# Reading the interface of a minibinder and an ArsR/SmtB transcription factor

The starting design was a 92-residue minibinder that rested two helices against an ArsR/SmtB family transcription factor from Succinimonas amylolytica. All structures and binding outcomes here were computed predictions, not laboratory measurements.

Target sequence: MGVREDARRIKALSDESRLAVMLALRHGEKCACTLMTELGISQPTLSHHMRILCDSGLVSARKDGKWVLYSISALETASFRSMIASYTKAETEAAGAGGKENS

Starting binder: NDESEEEAKNALFDLNIAVNIGLGIIDKNNKKYKDPELKKAGDKADAKALEVMKFIEKKDLKGAEKAFKEYEKLAKEYAKVLKKVKKEKDGQ

Backbone model:
Amino acid sequence: MGVREDARRIKALSDESRLAVMLALRHGEKCACTLMTELGISQPTLSHHMRILCDSGLVSARKDGKWVLYSISALETASFRSMIASYTKAETEAAGAGGKENS
Amino acid sequence: NDESEEEAKNALFDLNIAVNIGLGIIDKNNKKYKDPELKKAGDKADAKALEVMKFIEKKDLKGAEKAFKEYEKLAKEYAKVLKKVKKEKDGQ
Repeated sequence: MGVREDARRIKALSDESRLAVMLALRHGEKCACTLMTELGISQPTLSHHMRILCDSGLVSARKDGKWVLYSISALETASFRSMIASYTKAETEAAGAGGKENS
Repeated sequence: NDESEEEAKNALFDLNIAVNIGLGIIDKNNKKYKDPELKKAGDKADAKALEVMKFIEKKDLKGAEKAFKEYEKLAKEYAKVLKKVKKEKDGQ
């Protein structure tokens, strides 16, 4: 089990500024300068938050010429939602064992 | 070891975001003021920022840090030129 890694991924969103970064990226990719300006935060603060988000995989970076553009990773955020479901879905007794019919 | 590797990865990330923010700032101010001296200073800083990014791609922290020190000098020169250009605009 990757509980330690899962906890790190969950902690990546446990911050108002990092949630604001995710909201800013919902409408498309952005460079760091634009993110810093829109969020009204300092360069060291943005660097701290982007490192956490990128290390978590929820934000990805791509190079476009001299620019680095940040975006929400569709694949990793889908994986994140599945991971959250695995910790928040209760199973009672053996009735919760796998093999349930599809609905 | 793994701790040293993680520290280098974090340092490279910090350098990368620093030079990318600088690229954006220079682009915006050069477009706003359209001053030839400002553009000349910006081009020098941008060229060094690209060198930093090349070292980052190689995961060469020592090379990236050395180039970044030169970048910081050029970014400071850019800031001095920018301050002059702003003063001239406000002084009119």

The binder's helix 1 supplied most of the interface. Its hydrophobic F13, I17 and I21 lay against the target's helices, while its N20, L23 and D27 met the stretch from target K66 to V68. Helix 2 reached target K63 and K66.

Each mutant was made from, and compared with, the baseline, meaning the best design so far. Residues belong to the binder unless marked as the target's.

## Mutant 1

F13Q replaced a ring lying against target M50, R51 and C54. I21T changed a contact with target A32, M36 and Q43, and L50I one with target K66. Carrying these edits, the binder was predicted to bind far less readily. No reliable complex emerged, perhaps because two hydrophobic contacts had turned polar.

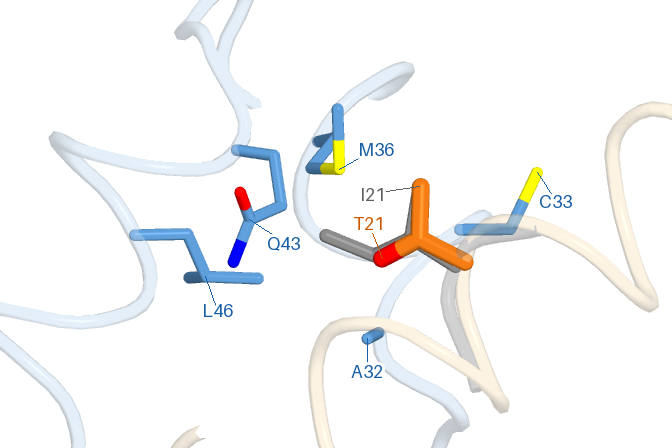
I21T beside target A32, M36 and Q43, with the old side chain gray, the new one orange and target residues blue. Only one of the repeated predictions is pictured each time, with dashes for its possible hydrogen bonds; the description keeps to bonds found in a majority of the models.

## Mutant 2

K9M removed a salt bridge to target D55, and I17F enlarged a residue nestled against target A32, L46, S47 and M50. G24D added charge where glycine had grazed target C33 and W67. Predicted binding deteriorated sharply. The binder's placement became uncertain, possibly through crowding at position 17 or 24.

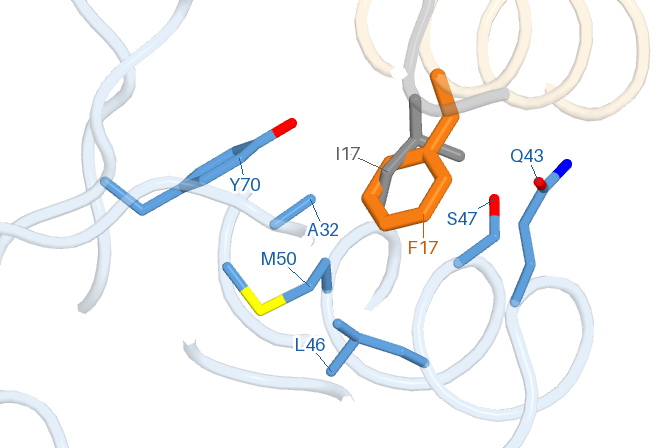
I17F among target A32, L46, S47 and M50.

## Mutant 3

F13M exchanged the ring on target M50, R51 and C54 for a flexible chain, while G24Q added bulk near target C33 and W67. In the model, the pair appeared to leave the binder much worse at binding, with no dependable position. Methionine, although hydrophobic, may have been a poor substitute for a flat ring.

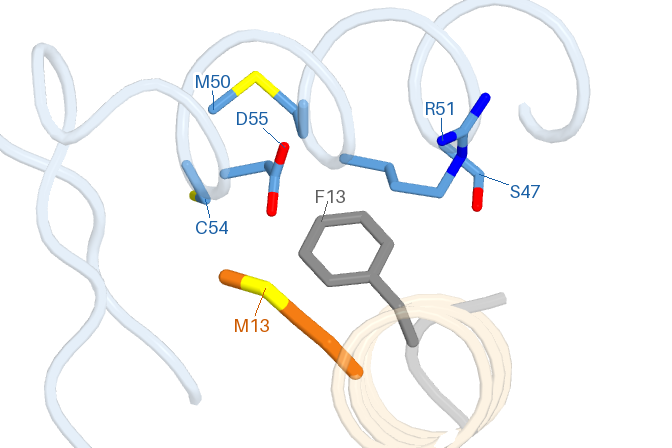
F13M beside target M50, R51 and C54.

## Mutant 4

N20W replaced an amide hydrogen-bonded to the backbone of target V68. K28Q altered a glancing contact with target T37, and E57V removed a salt bridge to target K63. As a result, predicted affinity fell steeply. The complex was poorly defined, and giving up two polar links was a plausible cause.

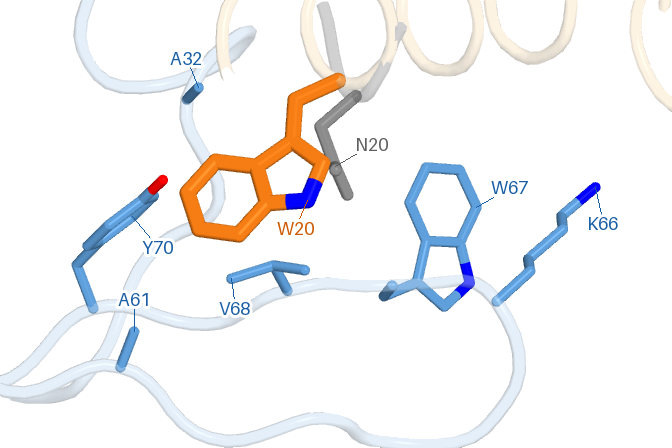
N20W overlaid on the baseline pose, near target K66, W67 and V68.

## Mutant 5

F13L shrank the side chain on target M50, R51 and C54. D14E lengthened an acid that hydrogen-bonded to target S47 and paired with target R51. So edited, the binder was expected to bind far less readily, and it found no convincing placement. Both edits were chemically conservative, suggesting that this patch depended on shape and reach.

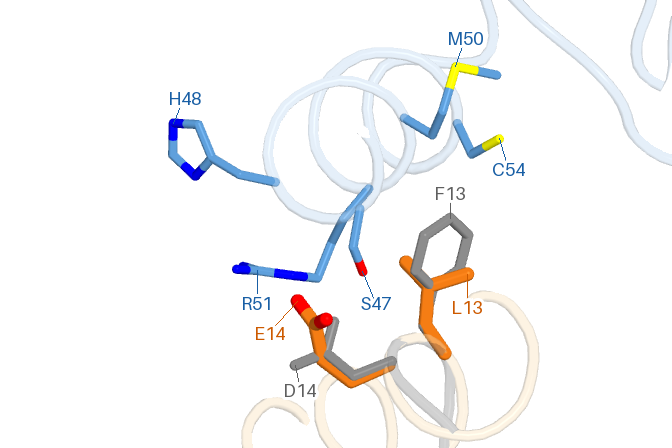
D14E and F13L overlaid on the baseline pose, near target S47, M50 and R51.

## Mutant 6

N10D put an acid against target R51, while D14R reversed the charge of that arginine's salt-bridge partner. I21F enlarged the residue touching target A32, M36 and Q43. Modelled binding deteriorated greatly. No trustworthy arrangement remained, and repulsion between R14 and target R51 may have contributed.

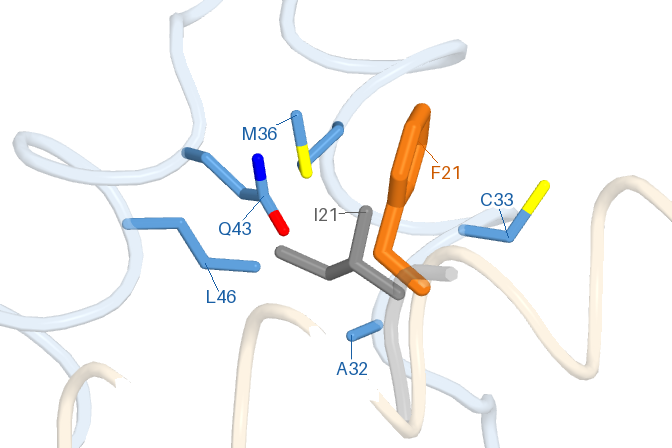
I21F beside target A32, M36 and Q43.

## Mutant 7

D14E extended the acid held by target S47 and R51. N16D and A18E added acids at light contacts with target V68 and Q43, respectively. In the model, the binder appeared much worse at binding and had no settled position. The new charges may have been costly to shield from water.

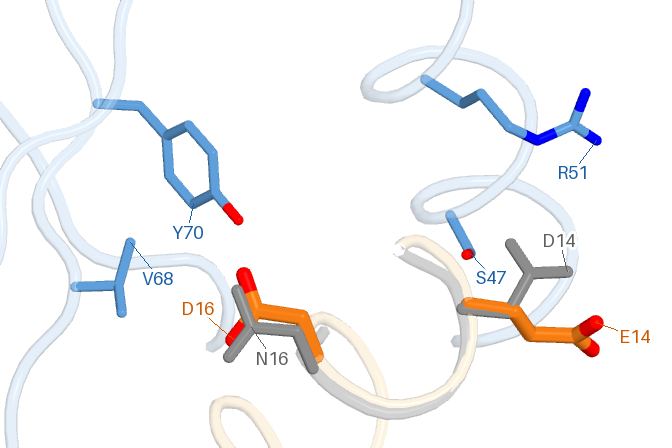
D14E and N16D overlaid on the baseline pose, near target S47, R51, V68 and Y70.

## Mutant 8

F13D swapped the ring on target M50, R51 and C54 for an acid, and L23S shortened the residue against target K66 and W67. Predicted affinity decreased sharply, leaving the interface unresolved. Any attraction to target R51 probably could not repay the lost hydrophobic surface.

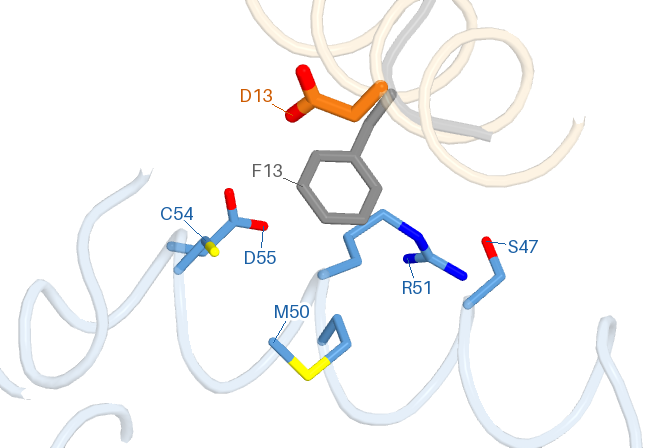
F13D overlaid on the baseline pose, near target M50, R51 and C54.

## Mutant 9

F13Y added a hydroxyl to the ring on target M50, R51 and C54. I21L moved a side-chain branch beside target A32, M36 and Q43. With these edits, the binder was predicted to bind far less readily. It could not be placed reliably, hinting that at least one site required a close fit.

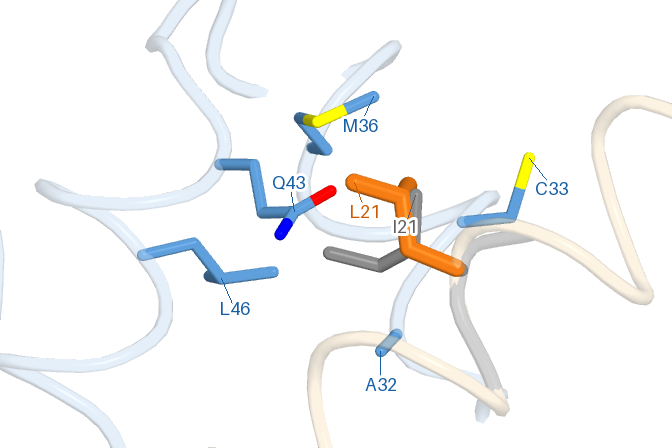
I21L overlaid on the baseline pose, near target A32, M36 and Q43.

## Mutant 10

F13M and I21M put methionines at the contacts around target M50 and M36, respectively, while D14E lengthened the partner of target S47 and R51. Computed binding deteriorated severely, with no clear docking arrangement. These more flexible side chains may have been harder to hold in place.

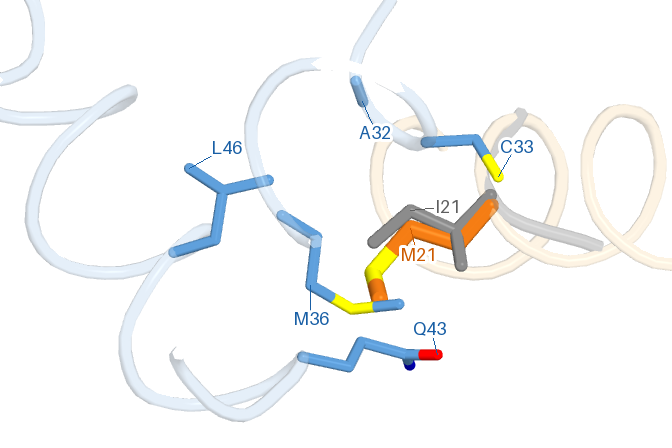
I21M overlaid on the baseline pose, near target A32, M36 and Q43.

## Mutant 11

L23Y put an aromatic ring where leucine had touched target K66 and W67. On helix 2, E57D shortened the acid paired with target K63. In the model, these edits appeared to leave the binder better at binding, and both entered the baseline.

Y23 and D57 kept the same partners, and the unedited N16 gained a hydrogen bond to target Y70. Tyrosine may have offered a broader face to the target's tryptophan ring and lysine chain, but its effect could not be separated from that of the shorter acid.

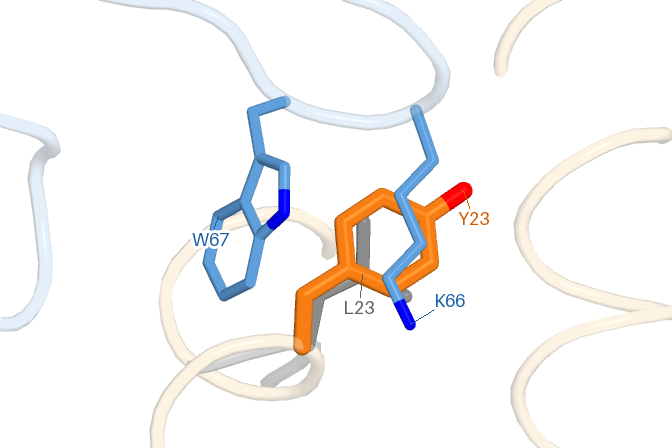
L23Y beside target K66 and W67.

## Mutant 12

D14E lengthened the acid at target S47 and R51, and D46M removed helix 2's salt bridge to target K66. As a result, predicted affinity dropped steeply, and the binder's position became doubtful. Every mutant containing D14E had fared badly, suggesting that aspartate's length mattered, although the lost bridge offered another explanation here.

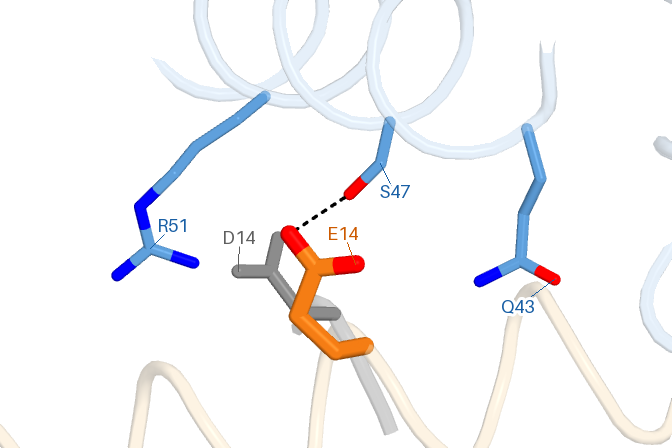
D14E beside target Q43, S47 and R51.

## Mutant 13

I17W enlarged a residue that now touched target S47, M50 and Y70. D46V and D57S removed the salt bridges to target K66 and K63. Bearing these edits, the binder was expected to bind far less readily. No credible complex formed, perhaps because tryptophan crowded the interface while helix 2 lost its charge pairing.

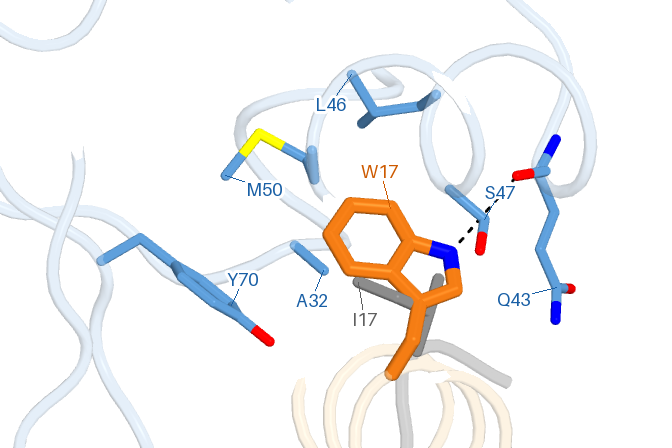
I17W among target S47, M50 and Y70.

## Mutant 14

N16R replaced the hydrogen-bond partner of target Y70, and N20Q lengthened the amide bonded to the backbone of target V68. A47K changed a helix 2 residue with no lasting target contact. Predicted binding improved, and all three edits were carried forward.

R16 lay against target V68, giving up the bond to target Y70. Q20 hydrogen-bonded to the backbones of target K66 and V68 and rested against target W67 and V68, while K47 found no regular partner. Glutamine's extra reach plausibly suited this accessible backbone, though the edit was not tested alone.

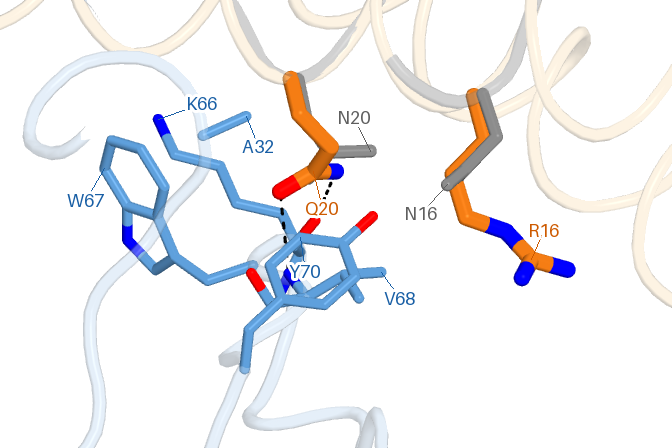
N20Q and N16R beside target K66, W67, V68 and Y70.

## Mutant 15

F13S removed the ring on target M50, R51 and C54. Q20M removed the amide bonded to target K66 and V68, and D57I the acid paired with target K63. In the model, the binder appeared far worse at binding. Its placement was unreliable, probably because three separate attachments were disturbed together.

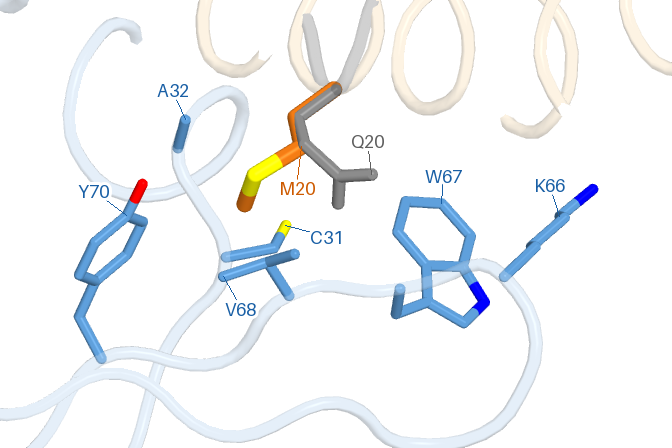
Q20M overlaid on the baseline pose, near target K66, W67 and V68.

## Mutant 16

I21Y introduced a ring where isoleucine met target A32, M36 and Q43, while Y23M removed the ring on target K66 and W67. As a result, predicted affinity decreased greatly.

Y21 touched target C33 and M36, and M23 kept its predecessor's partners. I17 picked up target A32 and Q43, while R16 left target V68 and approached the like-charged target K63. The bulkier residue 21 may have shifted how the helix sat.

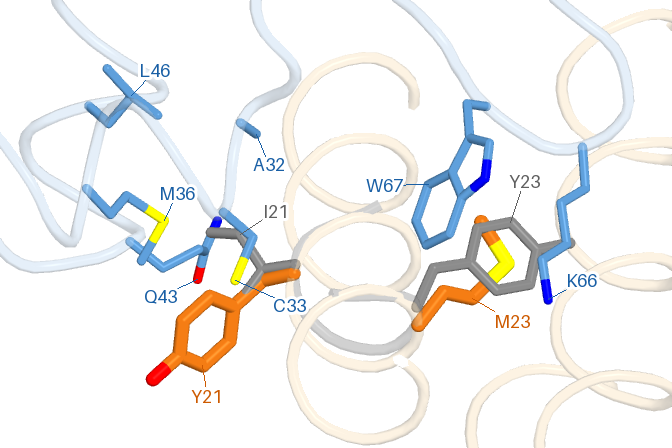
I21Y and Y23M beside target C33, M36, K66 and W67.

## Mutant 17

E6D shortened an acid near the like-charged target D55, and F13L replaced the ring on target M50, R51 and C54. With this pair, the binder was predicted to bind far less readily and lacked a well-defined position. As in mutant 5, leucine may have covered the patch less fully than phenylalanine.

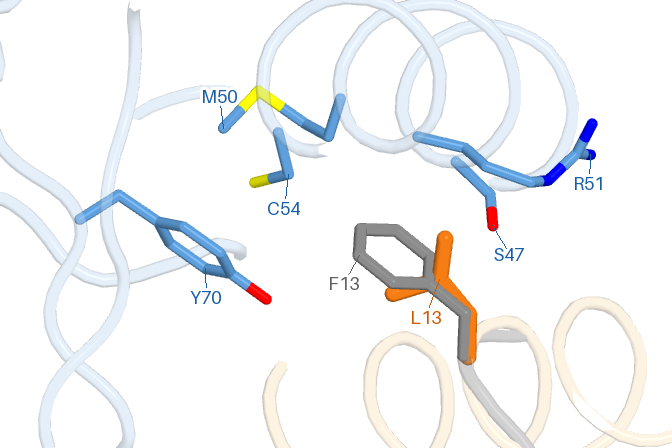
F13L overlaid on the baseline pose, near target M50, R51 and C54.

## Mutant 18

R16K changed the basic residue against target V68, and A18V enlarged one that skimmed target Q43. Modelled binding deteriorated sharply.

V18 settled against target Q43, but K16 only brushed target V68 and Y70, and I17 lost its contact with target Y70. Since the charge was retained, arginine's reach and broad tip may have mattered. Valine's lower tendency to form helices could also have contributed.

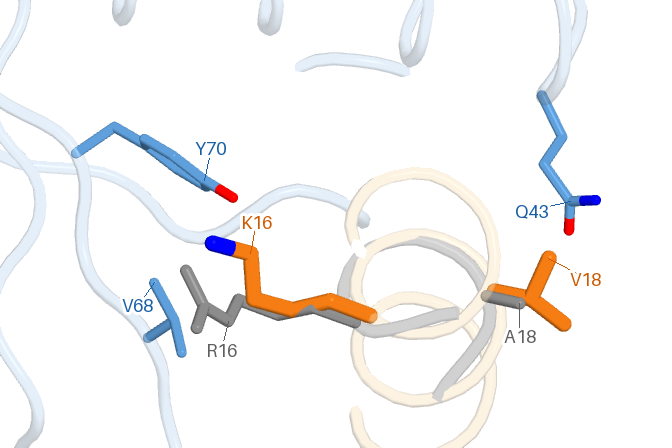
R16K and A18V beside target Q43, V68 and Y70.

## Mutant 19

E6R reversed the charge near target D55, A18L enlarged the residue grazing target Q43, and L50H replaced a leucine against target K66. In the model, these edits appeared to leave the binder worse at binding.

R6 made no persistent contact, L18 leaned on target Q43, and H50 stayed against target K66. These contacts did not readily explain the decline.

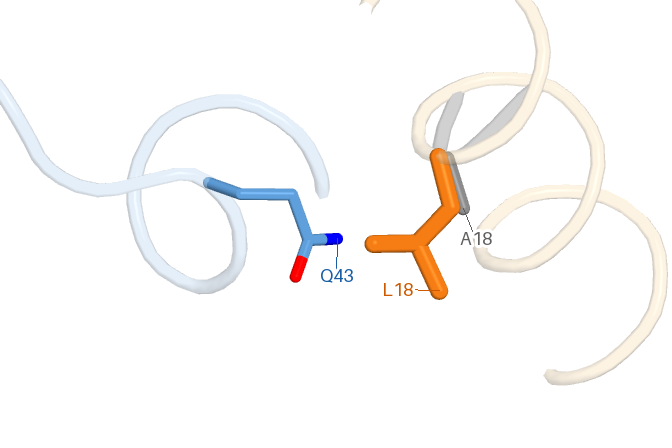
A18L beside target Q43.

## What the predictions favored

The best design was mutant 14, which carried N16R, N20Q, L23Y, A47K and E57D. It was predicted to bind far better than the starting design, with a confidently modelled interface.

Final binder: NDESEEEAKNALFDLRIAVQIGYGIIDKNNKKYKDPELKKAGDKADKKALEVMKFIDKKDLKGAEKAFKEYEKLAKEYAKVLKKVKKEKDGQ

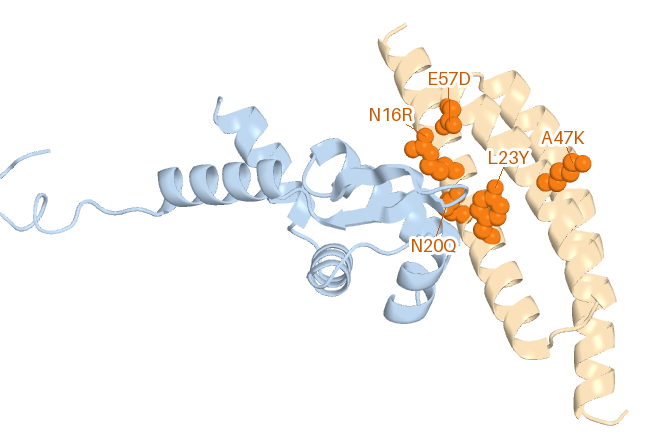
The final complex, with the target pale blue, the binder pale orange and side chains that differ from the start as orange spheres.

Against the target's helices, the predictions favored phenylalanine at binder position 13, isoleucines at 17 and 21, and a short acid at 14 to meet target S47 and R51. Along target K66 to V68, they favored arginine at 16, a glutamine reaching the backbone at 20, and tyrosine at 23. On helix 2, the favored design kept acids at 46 and 57 for target K66 and K63, with leucine at 50.

The predictions disfavored mutants that replaced F13, D14 or I21 even conservatively, put aromatic bulk at 17, enlarged A18 or G24, or removed the amide at 20 or the helix 2 salt bridges. Because edits always came in groups, each preference remained an inference from combinations.